Side-chain recognition between a minibinder and a TIR domain

The starting design was a minibinder of 92 residues that lay with one of its β-strands alongside a strand of its target, a TIR domain-containing protein.

Target sequence: MIYIAYPSKTSEEIKQVFNELSETFKVTTPEDRHQFSRYEFVKKSEELLKDSIVFMAEFSEPSSGVEIETNWAVENKIPIIFFLREGSDYPDSLKDVYLRVIRYADAEELRRKVNELLNEEYLEESKQEFFEYSDKKQYKAYKKGWKRKYK

Starting binder sequence: MFRLLFQIKVSELRYSVKKLSEDSYLFTFYLGDSEHVFRIDKENEKRLKSFLLKALKNDDPEDFSLYFKNPKAKFAALFDKEKGEIFFFLIR

Folding the sequences together gives this model.
């Protein structure tokens, strides 16, 4: 599951870049989650995030909702990727964590970058193999660099 | 308990440092389309810069590493001399 967040003010062109991902990837979007009842919205949304492999947020505009979801990702140790329009910045309160940021100039560039990221790193059908390979790379790098230096 | 965040070849190392306040810095590494951002204090900023300079010179006979942190997390940077690469980890 890929958990997608964006502010309600986000342009329809940008929203479409993310919403069309459901044709290729297992995603949850703000549109999907708005179908939850008001009483279940927070609980079900956080449960979906806990089960996600990555939290992807467009955060070019201020949004308390996206900020809350980001804090859930931090608490549950879910990888965070922010997409920011050129010239924008995210809230200072979120600069206390490690972040991966991808900038874009327009919707076409955003579409290209999002699809390249997901096809290279988070392919739906090969998620298990991709993560296991990354874990093996992490282990090899750890053993090679770390253990030789910090016994 | 180490999660690899990213790795960079020293020959392709690109970074910037932005001072936010007296004891707060944004240290940003550029890799492909991504920026990898750490918010760290003055002491950790100095230590990370020294680590990077040492890796860029690549004069040491062996691999070396640095532990650094911010209020929310602990990290490690490891220079692999044979590969000429720096590996960044989250420590859990």
């Amino acid at each position: 599951m890929i958990y997608i967040a964006y502010p309600s003010k986000t342009s329809e062109e940008i929203k479409q870049v993310f919403n069309e991902l459901s044709e290729t990837f297992k995603v949850t979007t703000p549109e999907d989650r708005h179908q939850f009842s008001r009483y279940e919205f927070v609980k079900k949304s956080e449960e979906l995030l806990k089960d996600s492999i990555v939290f992807m947020a467009e955060f070019s505009e201020p949004s308390s909702g996206v900020e809350i979801e980001t804090n859930w990702a931090v608490e549950n140790k879910i990888p965070i990727i922010f997409f920011l329009r050129e010239g924008s910045d995210y809230p200072d309160s979120l600069k206390d964590v490690y972040l991966r940021v991808i900038r874009y100039a327009d919707a076409e560039e955003l579409r290209r970058k999002v699809n390249e990221l997901l096809n290279e790193e988070y392919l739906e059908e090969s998620k298990q193999e991709f993560f296991e390979y990354s874990d093996k790379k992490q282990y090899k790098a750890y053993k090679k660099g770390w253990k030789r230096k910090y016994k | 308990m180490f999660r690899l965040l990213f790795q960079i070849k020293v020959s392709e190392l690109r970074y910037s440092v932005k001072k936010l306040s007296e004891d707060s810095y944004l240290f940003t590494f550029y890799l492909g389309d991504s920026e990898h951002v750490f918010r760290i204090d003055k002491e950790n900023e100095k230590r990370l810069k020294s680590f990077l300079l040492k890796a860029l010179k690549n004069d040491d006979p062996e691999d070396f590493s640095l532990y650094f942190k911010n209020p929310k997390a602990k990290f490690a940077a490891l220079f692999d001399k044979e590969k000429g690469e720096i590996f960044f980890f989250l420590i859990r």

All structures and changes in binding described here were computed, and none was measured experimentally.

In the binder's fourth strand, Glu35 and Val37 made backbone hydrogen bonds with target Val101 and Leu99. Binder Leu5, Phe6, His36, Phe38 and Phe75 gathered around target Tyr98. Salt bridges joined binder Asp33 to target Arg112 and Lys113, binder Glu35 to target Arg103, and binder Arg39 to target Asp96. Each mutant was made from, and compared with, the best design so far, called the reference.

The first mutant had glutamine in place of Ser34 and methionine in place of Glu35, and its predicted affinity was much lower. Glutamine kept the hydrogen bond to target Arg100 but packed against Ile102 instead. Methionine preserved the backbone pairing but could not form the salt bridge to target Arg103, and the bridge to target Asp96 also broke as the binder shifted. Lost charge pairing is a plausible cause, although the two substitutions were not separated.

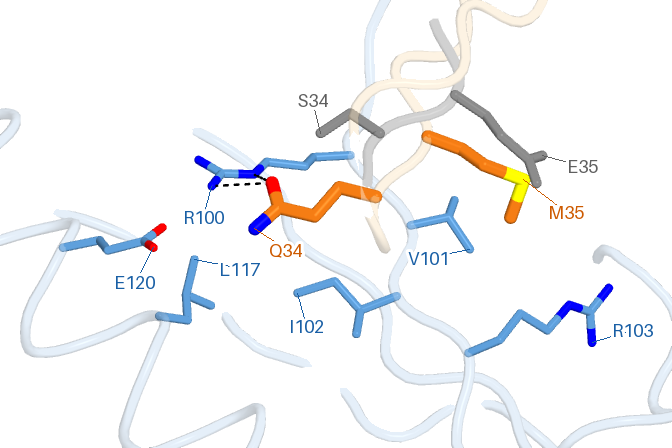
Glutamine in place of Ser34 and methionine in place of Glu35 near target Arg100, Val101, Ile102 and Arg103, with old side chains gray, new ones orange and target residues blue. Throughout, dashed lines are the polar contacts of just the one model drawn; a bond that most other predictions lack is treated as absent in the text.

Serine in place of Asn70, in a loop, together with proline in place of the C-terminal Arg92, left predicted affinity about the same. Serine maintained asparagine's hydrogen bond to the backbone of target Asp96, whereas proline lost arginine's bond to the backbone of target Lys77. New contacts in the shifted pose, including a salt bridge from binder Asp63 to target Lys140, may have compensated.

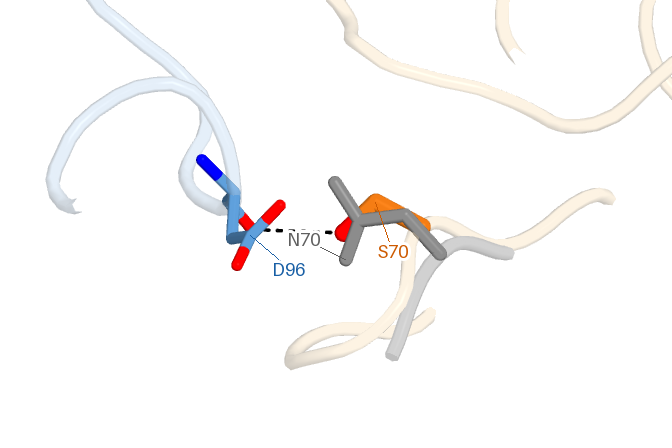
Serine in place of Asn70 beside target Asp96, with the old binder laid onto the new pose.

Histidine in place of Asn70 was neither favored nor disfavored by the calculation. The hydrogen bond to target Asp96 gave way to packing against Val97, and binder Lys72 reached target Val74. That hydrogen bond thus appeared replaceable.

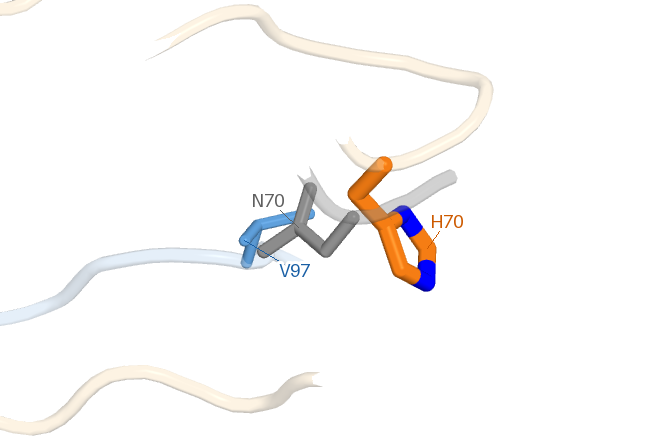
Histidine in place of Asn70 beside target Val97, with the old binder superimposed on the new pose.

Lysine in place of Glu35 was predicted to weaken binding greatly. Glutamate had paired with the backbone of target Val101 and the charge of Arg103, but the mutant could not be placed on the target with confidence. A positive side chain facing arginine would probably turn attraction into repulsion.

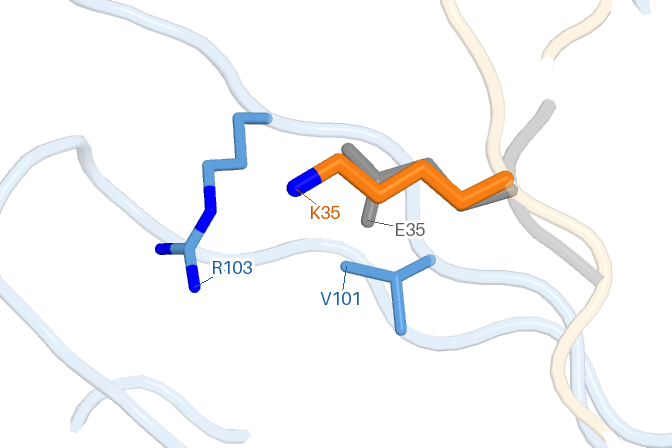
Lysine in place of Glu35, with target Val101 and Arg103.

With isoleucine in place of Ala76, in the sixth strand, predicted affinity was essentially unchanged. The pose moved, but neither side chain made a consistent contact with the target, so the added bulk apparently found little to grip.

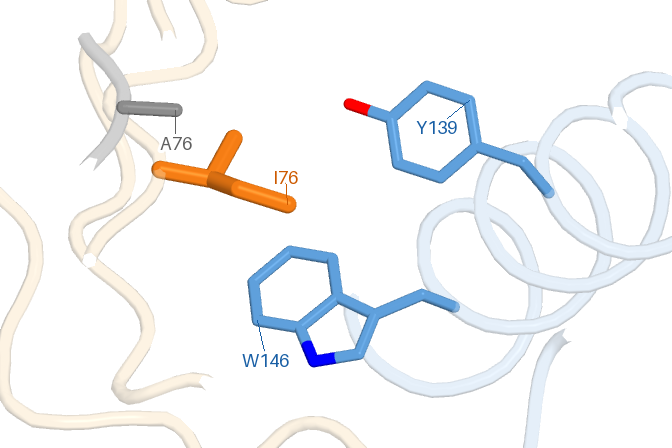
Isoleucine in place of Ala76, with target Tyr139 and Trp146.

Asparagine in place of Gln7, combined with tryptophan in place of Phe89, made little difference to predicted binding. Position 7, in the first strand, had no stable target contact in either form. In the seventh strand, tryptophan rested against target Phe131, whereas phenylalanine had only grazed Tyr142. Binder Asp33 meanwhile lost its salt bridge to target Lys113, perhaps offsetting any gain.

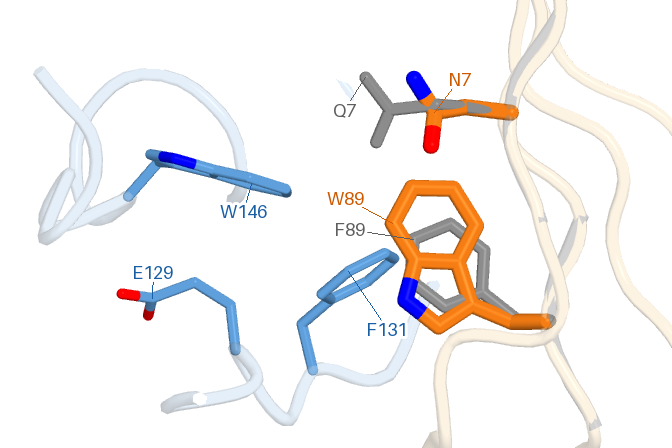
Asparagine in place of Gln7 and tryptophan in place of Phe89, with target Glu129, Phe131 and Trp146 and the old binder overlaid on the new pose.

A mutant carrying isoleucine in place of Glu35 and asparagine in place of Lys72 was strongly disfavored by the calculation. No reliable pose emerged, leaving the new contacts unknown. Binder Lys72 had leaned on target Asp96 from a loop, and its replacement may have contributed. Still, isoleucine normally suits a β-strand, and the result fitted a need for negative charge opposite target Arg103.

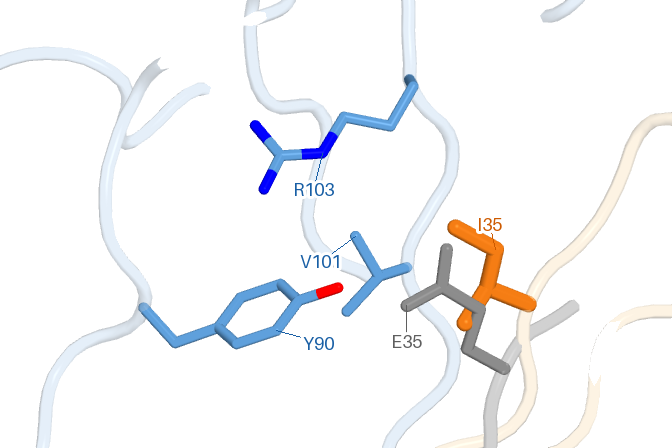
Isoleucine in place of Glu35, with target Tyr90, Val101 and Arg103.

Predicted affinity was lower with histidine in place of Leu4 and asparagine in place of His36. In the first strand, leucine had made no lasting target contact, and histidine only brushed target Phe131. In the fourth, asparagine kept the hydrogen bond to target Tyr98 but lost the ring's packing against it. The salt bridges to target Arg103 and Asp96 also disappeared. Any of these losses could have mattered, and neither substitution could be singled out.

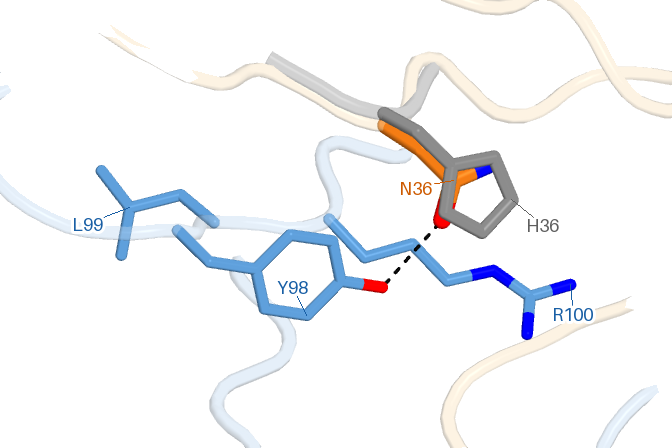
Asparagine in place of His36, with target Tyr98, Leu99 and Arg100.

Phenylalanine in place of Leu5 and tyrosine in place of Phe75 were together predicted to weaken binding. Both original residues had pressed against target Tyr98, from the first and sixth strands. Phe5 still did, but Tyr75 scarcely reached it, and binder Asn70 lost its hydrogen bond to target Asp96. Two larger side chains may have crowded this cluster.

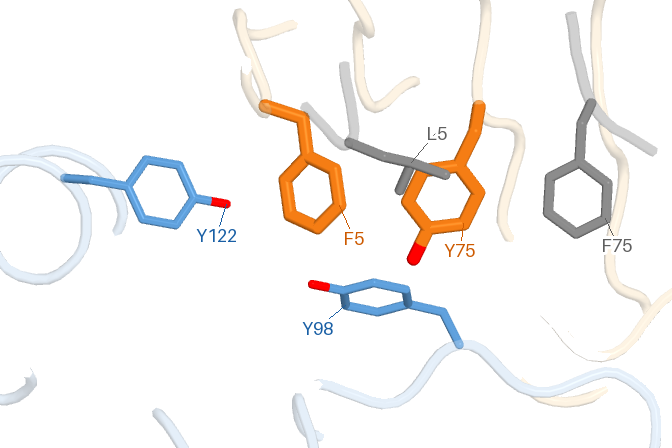
Phenylalanine in place of Leu5 and tyrosine in place of Phe75, with target Tyr98 and Tyr122.

Isoleucine in place of Leu78, in the sixth strand, was about neutral in the calculation. Leucine had no persistent partner on the target, while isoleucine met target Tyr139. The added contact brought no evident benefit, and the starting design remained the reference.

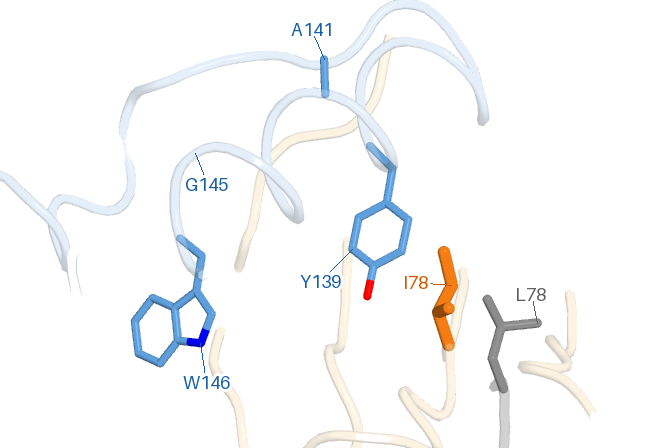
Isoleucine in place of Leu78, with target Tyr139, Ala141 and Trp146.

With alanine in place of Phe75 and leucine in place of Arg92, predicted affinity was higher, and this mutant became the reference. Alanine gave up the contact with target Tyr98, while leucine exchanged a hydrogen bond to the backbone of target Lys77 for packing against that residue. Leucine may suit the aliphatic part of lysine, or the smaller residue at 75 may have let the binder settle differently. The contacts alone did not explain the gain or assign it to either substitution.

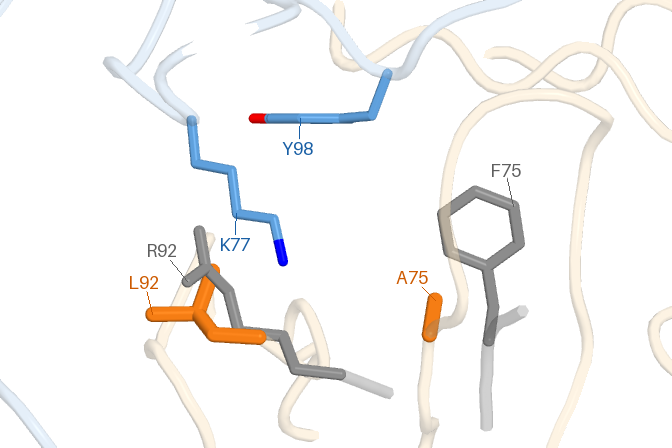
Alanine in place of Phe75 and leucine in place of Arg92, with target Tyr98 and Lys77.

Against this new reference, phenylalanine in place of Lys72 produced no appreciable change in predicted affinity. Packing at this loop position moved from target Asp96 to Lys95, and binder Arg39 ceased to pack against Asp96. The positive charge at 72 seemed dispensable.

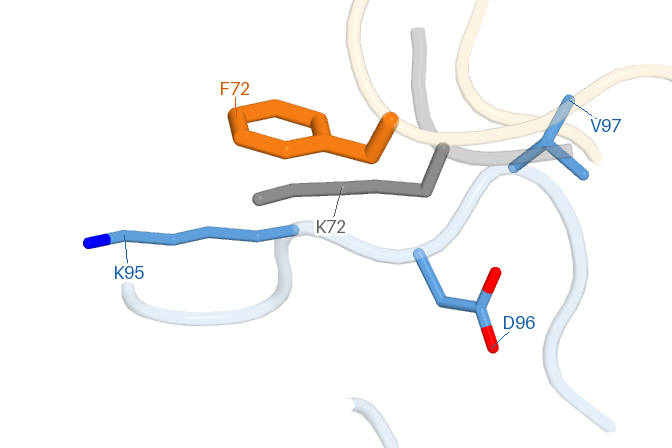
Phenylalanine in place of Lys72, with target Lys95, Asp96 and Val97.

Glycine in place of Ser34 made predicted affinity much lower. Serine had both hydrogen-bonded to and packed against target Arg100, whereas glycine only skimmed Val101 and Ile102. Binder Asp33 left target Arg112 and Lys113 to pair with Arg100, without rescuing the mutant. Loss of serine's contacts probably mattered, and glycine's flexibility may also have loosened the start of the pairing strand.

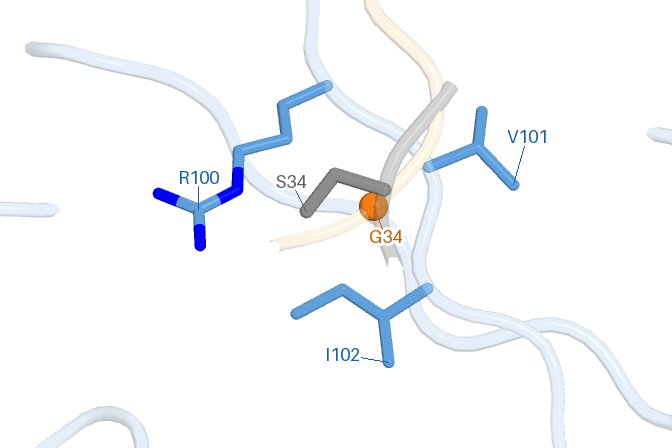
Glycine in place of Ser34, with target Arg100, Val101 and Ile102.

The calculation heavily disfavored lysine in place of Glu35 combined with glutamine in place of Glu62. The position of the binder on the target became uncertain. Glu62, in a loop, had no regular target contact, while Glu35 had still bridged to target Arg103. Since Lys35 alone had done similar damage to the starting design, the charge reversal was the likely cause.

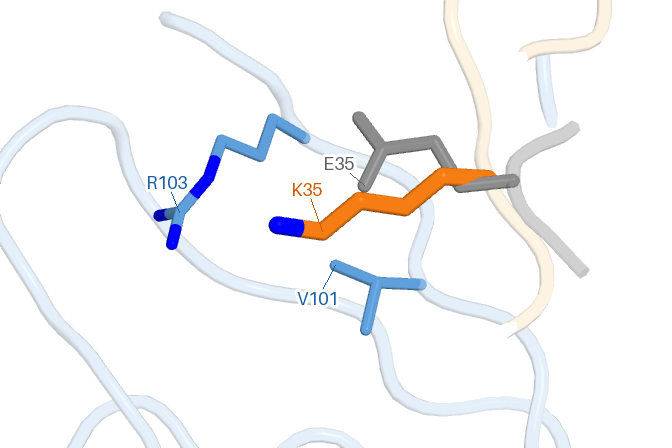
Lysine in place of Glu35, shown alongside target Val101 and Arg103.

Tyrosine in place of Arg39 was predicted to strengthen binding, and the substitution was kept. From the fourth strand, arginine had touched target Lys95 and formed a salt bridge with Asp96. Tyrosine nestled among target Pro91, Leu94, Lys95, Val97 and Leu99 and hydrogen-bonded to the backbone of Pro91, while its own backbone paired with Asp96 and Val97. As the pose shifted, binder Glu35 and Val37 gained packing against target Val101 and Leu99, and binder Asp33 left Arg112, Lys113 and the like-charged Glu116 of the target. An aromatic ring with a polar tip, together with longer strand pairing, apparently outweighed the lost salt bridges.

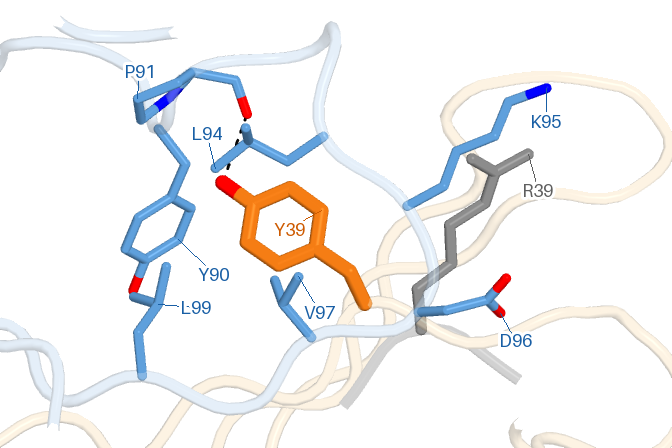
Tyrosine in place of Arg39, with target Pro91, Leu94, Lys95, Asp96, Val97 and Leu99.

This mutant was the best design overall, carrying tyrosine in place of Arg39, alanine in place of Phe75 and leucine in place of Arg92. Its predicted affinity was much higher than that of the starting design, and its interface was modelled with confidence.

Final binder sequence: MFRLLFQIKVSELRYSVKKLSEDSYLFTFYLGDSEHVFYIDKENEKRLKSFLLKALKNDDPEDFSLYFKNPKAKAAALFDKEKGEIFFFLIL

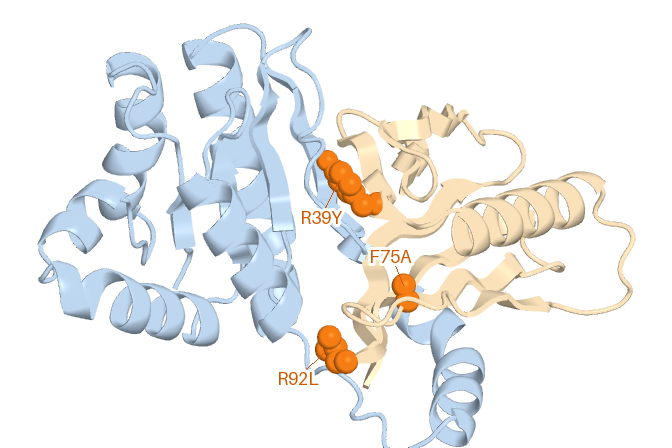
The whole final complex, with the target pale blue, the binder pale orange and the side chains that differ from the start as orange spheres.

Against this target, the predictions favored a binder strand paired with the target backbone between Asp96 and Val101. Along it they favored serine at 34 against target Arg100, glutamate at 35 opposite target Arg103, and tyrosine at 39 in the largely nonpolar site around target Pro91, Leu94 and Leu99. Binder Leu5, Phe6, His36 and Phe38 remained around target Tyr98, and a small residue at 75 was favored jointly with leucine at 92 beside target Lys77. Binder positions 70, 76, 78 and 89 tolerated the substitutions tried, as 72 did phenylalanine, but without gain. The changes most clearly to avoid were removal or reversal of the charge at 35 and glycine at 34. On the weaker evidence of double mutants, the predictions also disfavored removing the ring of His36 or enlarging the side chains around target Tyr98.